Designing a minibinder against a DNA-binding response regulator

The starting design was an 82-residue minibinder that set a strand and a helix against its target, a DNA-binding response regulator from the Terrabacteria group. All structures and binding effects described here were computed, not measured.

Target sequence: MGDTVIRVLLNVSSPALRAGLSALLASDDEIRVINPSPEDIDEADVVLTSASYASSPTDEAGVPPSAGILFLSDDPLNVREMRRAHRAWGVLPTDASAEELTAAVHALSQGLIVGTAALLFESEDEPLERGPLTERESEVLGLLAKGLANKQIAAALGISEHTVKFHVSSIYTKLNVTNRAEAVSEGLRGGWIAL

Starting design: DDDDDDEFFIILRGKDGGGPYFYDDDNDVFYFPADDDDDDDDEDFRERFGDRFSKRILRVIRRFLKLVKKSGTFFVVIARRR

A model of the two together, with the target as the first chain:
């Protein structure tokens, strides 16, 4: 097992928030919060920011290109624009727990992109769980039944392909199926769609 | 650099979706059941997934599986294809 310590820089303006985040991260002995100094910022593996970037998450100044960026935000981020940054990134709500924060730090240190479904895909009425399909999920399932590929569905609905994949995953979970043919069959049987 | 061919999703099924592990080739999505959360099963977990994911990525996946199981909050993980 690797024993590399993940160095986290807290880029937050409030001293109280910084102290709270540092305490939450201290629960994981593989994580070390580093001081915000010019020489230490280049050594960060992950930069945690509470700054709100309404136009582009890639505009975080002073962050090394190799560092992952963890955004604490209650507003969804634009996943397509974050892909252009060519770095790991994540988004968690501002009330994230210590366990959620540490898991995200570990993910970003491995080059992964992570987030809650609500923040990544802009509008989820329900988490991925058993239950009725949402209107958007029924719409996606209808397009799946027509044979459209995910890129075609994304174009038809004006959403990203990542968002389509999330909706497909939610449909599979809610209908307890493992492939497209089963999803369409179950959608017809259960009355979620009509061809 | 068309990005979708270089990525796949890792979907961590919620606590009532404990179906089997599977790979959806049409969408490049791995599904992990949230009910396999025993730390003593590290070797079994690596045996099932070790050819697909590094040891450190598998540890990340296990952390998120525990979160989904405990809280019900759904997380999405996106990884680059090897």
């Amino acid at each position: 097992m690797g024993d590399t310590v993940i160095r986290v820089l807290l880029n937050v303006s409030s001293p109280a928030l910084r102290a709270g985040l540092s305490a939450l991260l201290a629960s994981d002995d593989e994580i070390r919060v580093i001081n915000p100094s010019p020489e230490d910022i280049d050594e960060a593996d992950v930069v945690l920011t509470s700054a709100s970037y309404a136009s582009s998450p890639t505009d975080e100044a002073g962050v090394p290109p190799s560092a992952g960026i963890l955004f604490l935000s209650d507003d969804p981020l634009n996943v397509r624009e974050m892909r252009r940054a060519h770095r790991a990134w994540g988004v968690l709500p501002t009330d994230a727990s210590a366990e959620e924060l540490t898991a995200a730090v570990h993910a970003l240190s491995q080059g992964l992109i992570v987030g809650t479904a609500a923040l990544l895909f802009e509008s989820e009425d329900e988490p991925l769980e058993r239950g009725p399909l949402t209107e958007r999920e029924s719409e996606v399932l209808g397009l799946l039944a027509k044979g459209l590929a995910n890129k075609q569905i994304a174009a038809a609905l004006g959403i990203s392909e990542h968002t389509v994949k999330f909706h497909v995953s939610s449909i599979y979970t809610k209908l307890n199926v493992t492939n497209r043919a089963e999803a369409v069959s179950e959608g017809l049987r259960g009355g979620w769609i009509a061809l | 650099d068309d990005d979708d061919d270089d990525e796949f999703f890792i979907i961590l099924r919620g606590k009532d979706g404990g179906g089997p592990y599977f790979y959806d080739d049409d969408n490049d999505v791995f599904y992990f059941p949230a009910d396999d959360d025993d730390d003593d099963d590290d070797e079994d977990f690596r045996e099932r997934f070790g050819d697909r994911f590094s040891k450190r990525i598998l540890r990340v996946i296990r952390r998120f599986l525990k979160l989904v199981k405990k809280s019900g909050t759904f997380f999405v993980v996106i990884a680059r294809r090897r």

Residues numbered above 82 belong to the target, and lower numbers to the binder unless marked otherwise. The binder's fourth strand paired with a target strand, Val76 and Ile78 making backbone hydrogen bonds to Gly115 and Ile113. Its second helix laid Val60, Arg63, Phe64 and Leu67 along the target helix bearing Ala103 and His106. Phe9 and Tyr31 reached another target helix, around Lys165 and Ser169.

Each candidate was compared with the reference, meaning the best design up to that point.

1. R13H+P20I+F75Q was more likely to bind, by the model, and became the reference. Phe75 had rested on Glu100 and Thr116, whereas Gln75 made a backbone hydrogen bond to Ala117. Val77 now bonded to Gly115, suggesting that the fourth strand had slid into a new register. His13 and Ile20 had no lasting contacts, though no single replacement can be credited.

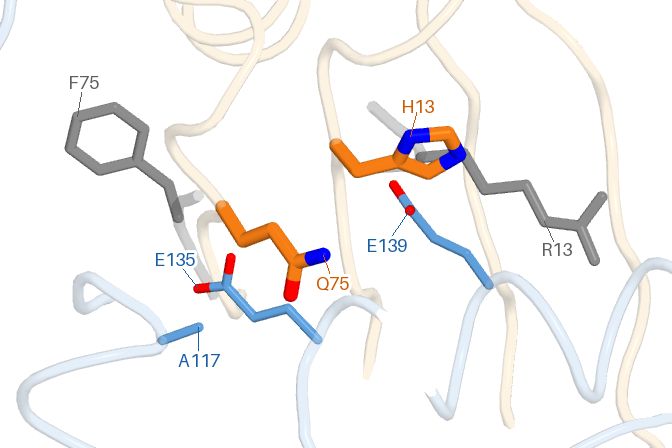
F75Q and R13H near target Ala117, Glu135 and Glu139, with the old binder overlaid on the new pose, old side chains gray, new ones orange and target residues blue. Throughout, dashed lines are the polar contacts of just the one model drawn; some don't hold up in repeat predictions, and the text doesn't count them.

2. V29P+T73R+I78Y made predicted binding far less likely. In a loop, Arg73 formed new salt bridges with Asp95 and Glu100, while Tyr78 exchanged isoleucine's Leu112 contact for Ile113 and Leu120. Position 29 stayed off the target, but proline lacks a backbone NH and may have disrupted the third strand.

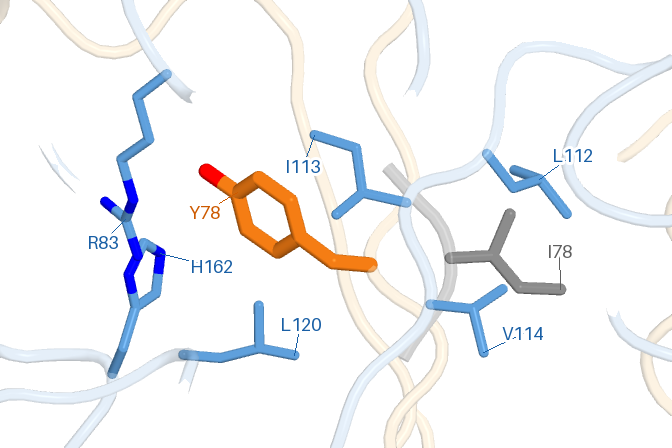
I78Y near target Leu112, Ile113 and Leu120.

3. With V29A+F74N+Q75R, the model found binding much less likely. Asn74 lost phenylalanine's packing against Thr116, and Arg75 traded the Ala117 backbone bond for salt bridges to Asp95 and Glu100. Neither those nor Ala29's new backbone bond to Thr178 appeared to compensate.

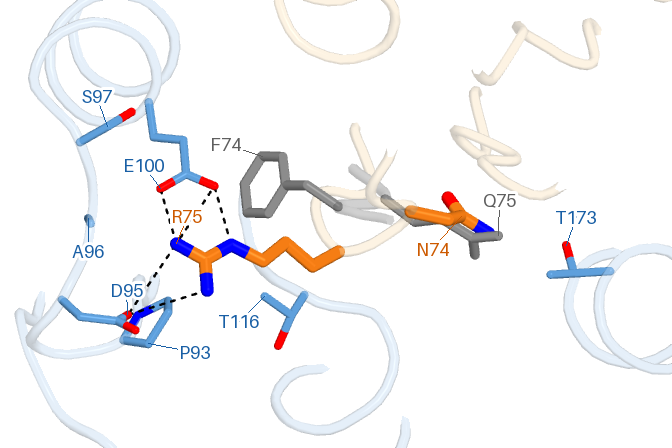
Q75R and F74N near target Asp95, Glu100 and Thr116.

4. E7Y+D16A+Y21F was also far less likely to bind, by the model. Two previously unengaged strand positions found partners, Tyr7 meeting His162 and Phe21 meeting Tyr172 and Thr178. The binder shifted and Phe64 left Ala104, but the contacts do not clearly explain so large a drop.

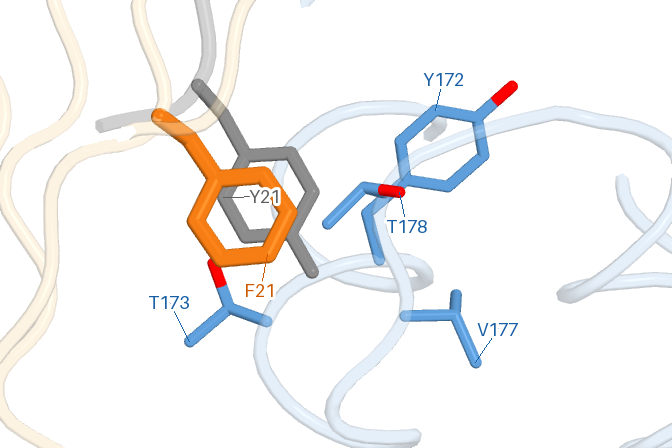
Y21F near target Tyr172 and Thr178.

5. E7N+F8V+F9D sharply lowered the modelled likelihood of binding. In the first strand, Phe8 had covered Leu112, whereas the smaller valine only grazed His162. Asp9 gained a salt bridge to Arg83, probably a poor return for removing two large nonpolar side chains.

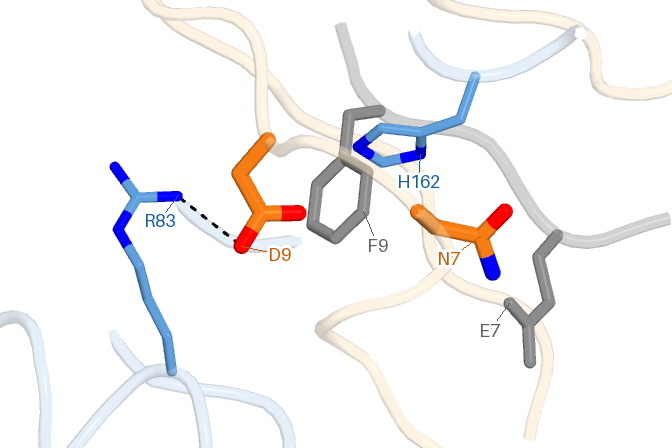
F9D and E7N near target Arg83 and His162.

6. The model rated D16L+V29L+Q75I far less likely to bind. Leu16 newly reached Arg130 and Thr173, and Leu29 reached Tyr172. However, Ile75 lost the Ala117 bond and the Gly115 bond returned from Val77 to Val76, suggesting a slip back to the starting register.

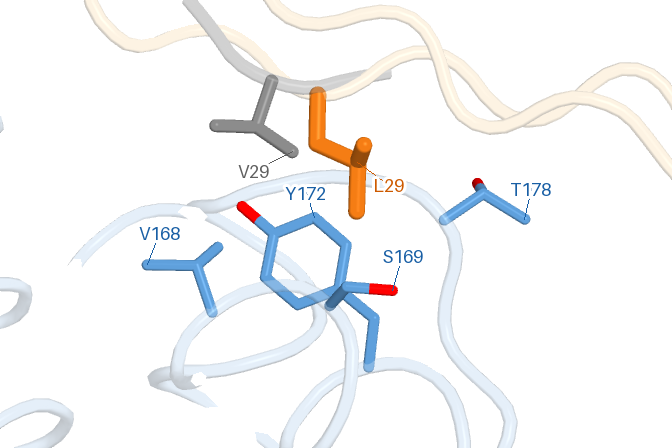
V29L near target Ser169 and Tyr172.

7. Y21F+F30L+V76E was much less likely to bind, by the model, which could not place it reliably. Positions 21 and 30 had made no stable contact, and Val76 had brushed the target from Val114 to Ala117. A charge beside the paired strands may have been costly.

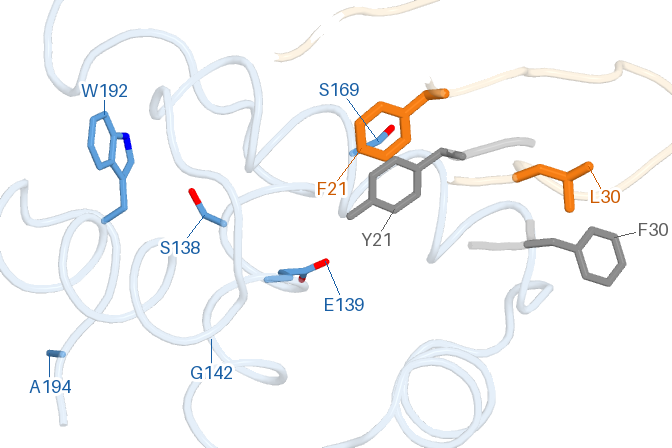
Y21F and F30L with target Ser138, Glu139 and Trp192.

8. For F9W+K15N+V77N, predicted binding became far less likely, and no dependable pose emerged. Of the replaced residues, only Val77 had held the target, nestling against Ala117, Leu120 and Phe121. Polar asparagine plausibly suited that nonpolar patch poorly.

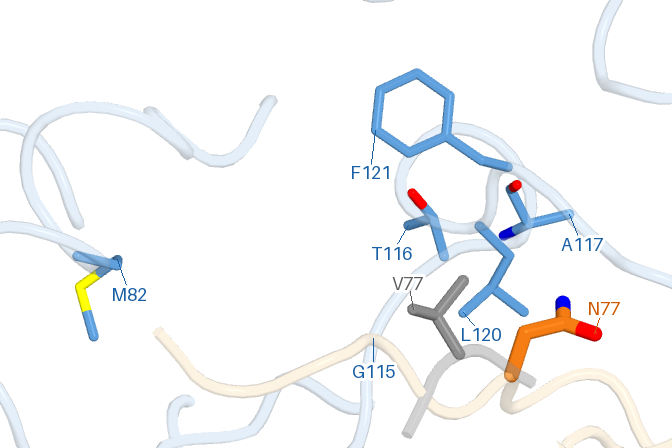
V77N with target Ala117, Leu120 and Phe121.

9. R56E+V60A+I78M left the candidate much less likely to bind in the model. On the second helix, Glu56 still met Gln110, but the shortened Ala60 kept Ala107 and lost His106. Met78 moved from Leu112 to Ile113 and Gln75 lost its Ala117 bond, so both helix and strand may have suffered.

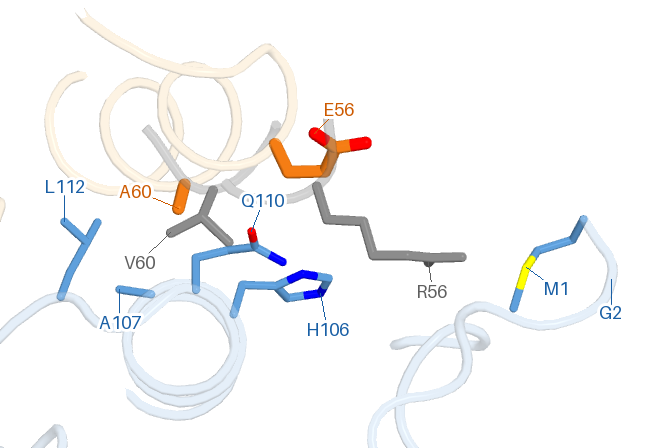
V60A and R56E near target His106, Ala107 and Gln110.

10. E7F+R56K+R63K was less likely to bind, by the model. Phe7 picked up Arg83 and Lys56 kept Gln110. Lys63 still lay against Ala103 and His106, but lacked arginine's hydrogen bond to His106 and salt bridge to the target's Asp28. Arginine's broad guanidinium group may serve both partners better than lysine's single amine.

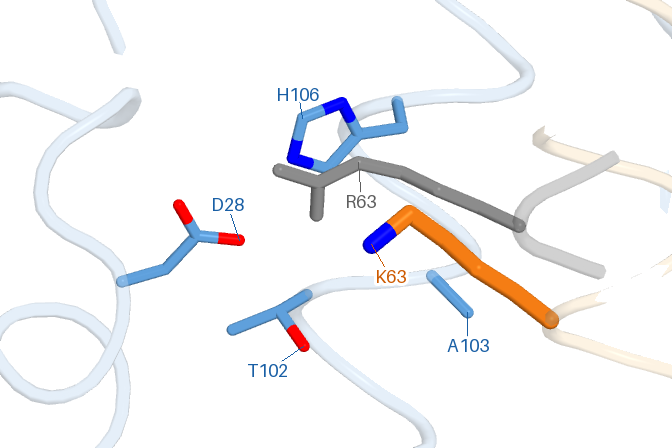
R63K near target Asp28, Ala103 and His106.

11. D28E+L67Y+V77I made binding far less likely by the model and left the placement uncertain. The binder's Asp28 had been unengaged, while Leu67 had leaned on Glu99 and Glu100 and Val77 had occupied the patch at Leu120. Either contact site may lack room for a larger side chain.

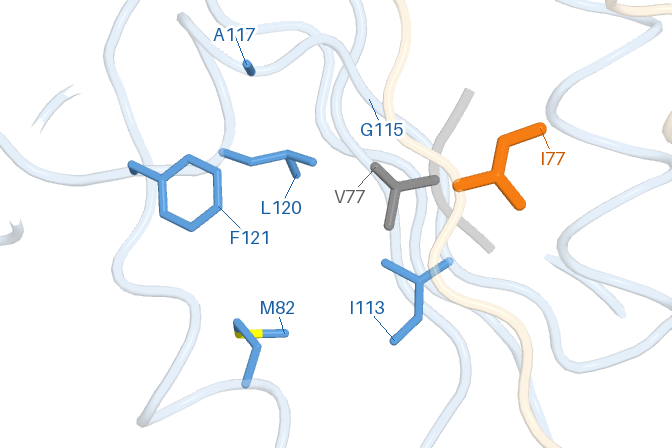
V77I with target Ala117, Leu120 and Phe121.

12. With Y23E+Q75M+R81A, the computed likelihood of binding fell steeply. Glu23 gained a salt bridge to Lys165, and Ala81 gave up arginine's contact with His86. Met75 only skimmed the target strand and lacked the Ala117 bond, again suggesting that a new ion pair could not replace strand pairing.

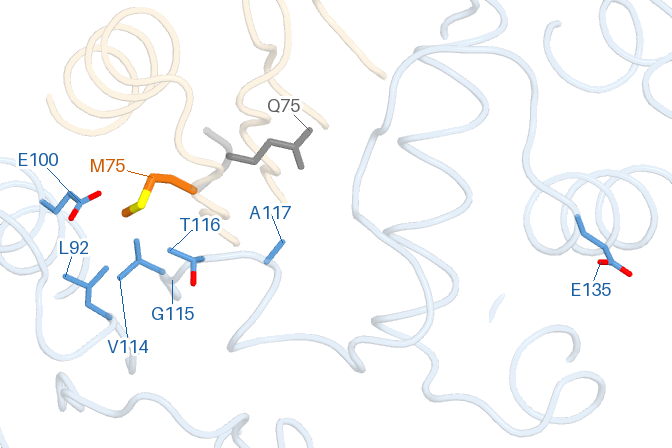
Q75M near target Val114, Gly115 and Thr116.

13. Y21Q+V29L+F64A came out far less likely to bind, with no reliable modelled pose. Tyr21 and Val29 had lacked stable contacts, but Phe64 had covered Ala103, Ala104 and Val114. Removing its ring probably left that nonpolar surface unfilled.

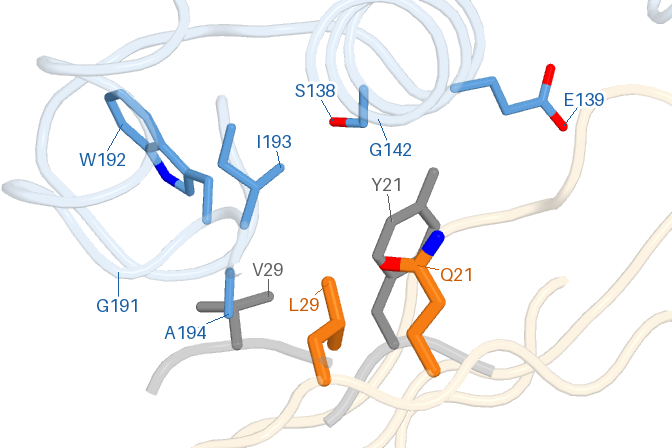
V29L and Y21Q, overlaid on the earlier design's pose, with target Glu139 and Trp192.

14. N27E+V29I+F64V was likewise much less likely to bind, and the model settled on no clear placement. Again only position 64 had been in steady contact. Valine is nonpolar but short, so size probably matters there, although the accompanying replacements prevent a firm conclusion.

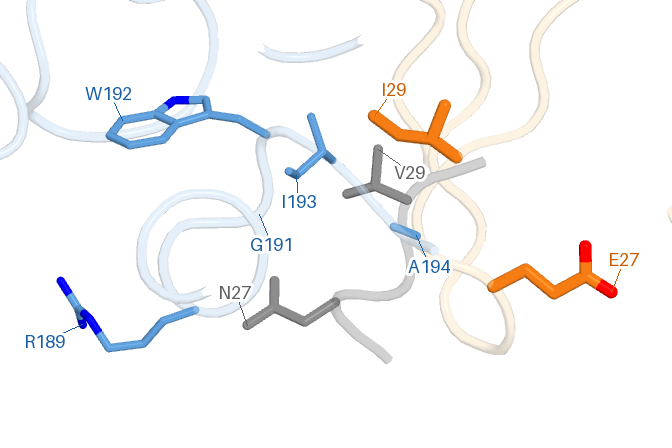
V29I and N27E, overlaid on the earlier design's pose, with target Arg189 and Trp192.

15. The model judged E7F+K15R+Q75H far less likely to bind. Positions 7 and 15 remained unengaged. His75 lightly touched Glu100, Gly115 and Thr116 and, like arginine, isoleucine and methionine before it, lost the Ala117 bond. Since that bond uses the backbone, glutamine may support it indirectly.

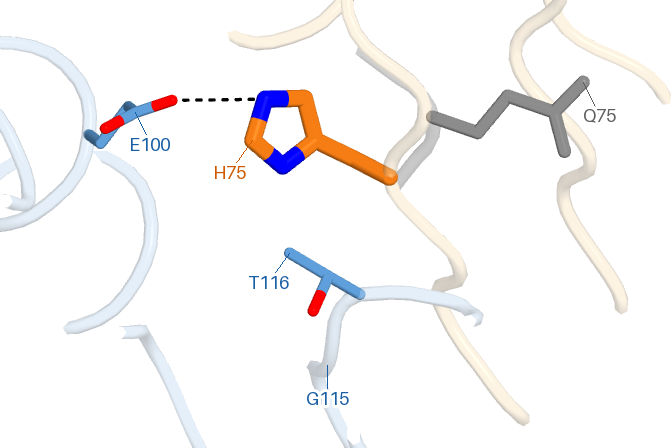
Q75H near target Glu100, Gly115 and Thr116.

16. Y21I+A79I+R81A made predicted binding more likely and became the reference. In the second strand, Ile21 reached Leu128, where tyrosine had held nothing. Ile79 kept alanine's backbone bond to Ile113 and added packing against Ile113 and His162. As the binder shifted, Asp6 formed a salt bridge with Lys165, Phe9 met Phe121 and Tyr23 met Val168. These gains presumably outweighed the His86 contact lost with Arg81.

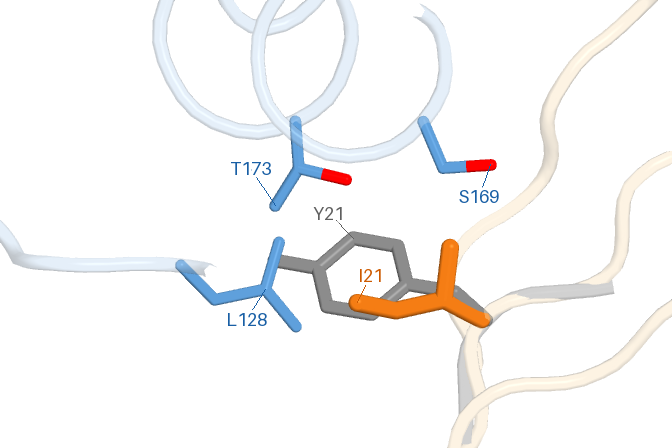
Y21I near target Leu128, Ser169 and Thr173.

17. Against this reference, F9Y+D28F+V29L was far less likely to bind, by the model. Tyr9 kept Phe121 and Lys165 but lost His162 and Phe166, perhaps because its hydroxyl fitted poorly. Phe28 reached Tyr172, while Leu29 lost valine's packing on Ser169 and Tyr172 and its backbone bond to Thr178.

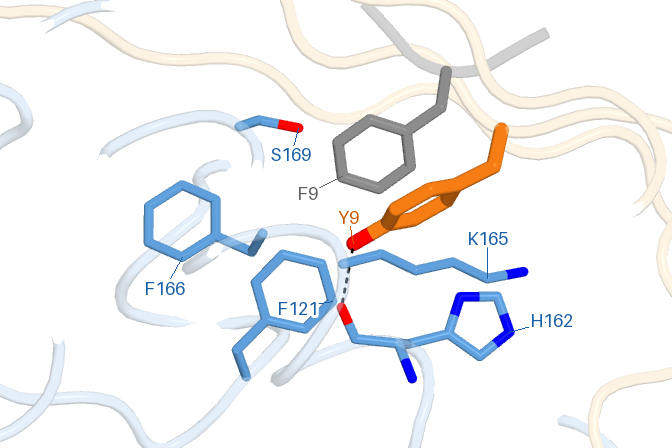
F9Y near target Phe121, His162, Lys165 and Phe166.

18. V29P+T73R+I78Y, repeated on the newer reference, again made modelled binding much less likely. Arg73 paired with Asp95 and Glu100, but Pro29 lost all of valine's contacts, consistent with a disturbed strand. Tyr78 merely grazed Leu112 and Ile113, and Asp6 parted from His162 and Lys165.

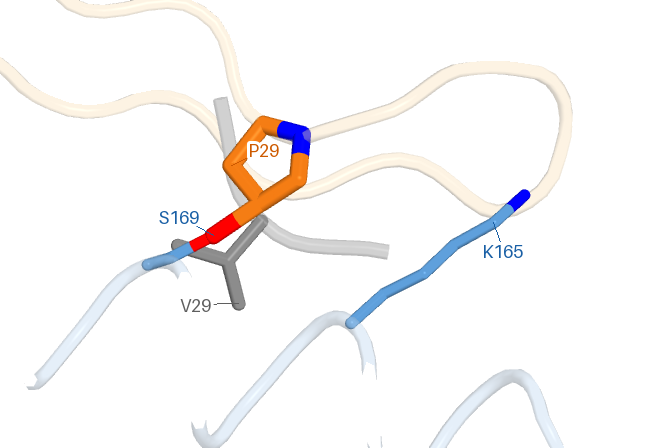
V29P near target Lys165 and Ser169.

The best design was candidate 16, carrying R13H+P20I+Y21I+F75Q+A79I+R81A. By the model, it was far more likely to bind than the starting design, and its interface was predicted with confidence.

Final design: DDDDDDEFFIILHGKDGGGIIFYDDDNDVFYFPADDDDDDDDEDFRERFGDRFSKRILRVIRRFLKLVKKSGTFQVVIIRAR

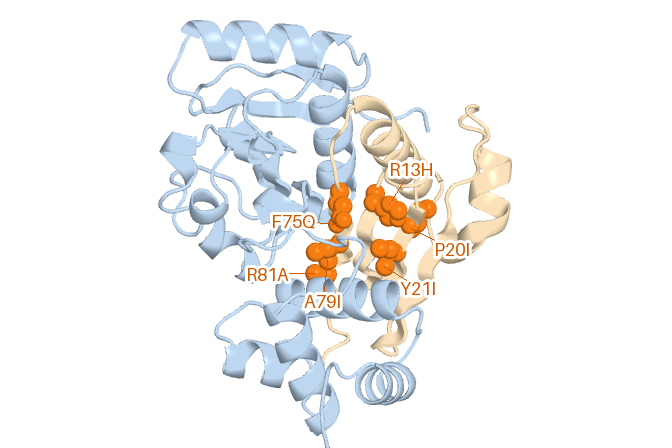
The final complex, with the target pale blue, the binder pale orange and side chains that differ from the start as orange spheres.

Replacements always came in groups, so single-position preferences are inferences. The predictions favored a fourth strand held in register by backbone bonds from Gln75, Val77 and Ile79 to the target's Ala117, Gly115 and Ile113, with glutamine at 75, compact valine at 77 and aliphatic side chains at 78 and 79. On the helix, they favored valine at 60, arginine at 63, a large aromatic ring at 64 and leucine at 67. Nonpolar Phe8, Phe9, Ile21 and Val29 extended the interface over Leu112, Phe121, Leu128 and Tyr172, with acidic Asp6 facing Lys165.

The predictions disfavored shrinking the helix's nonpolar side chains, placing polar or charged residues at 76 or 77, putting proline in the third strand, and gaining salt bridges at the expense of backbone pairing or close packing.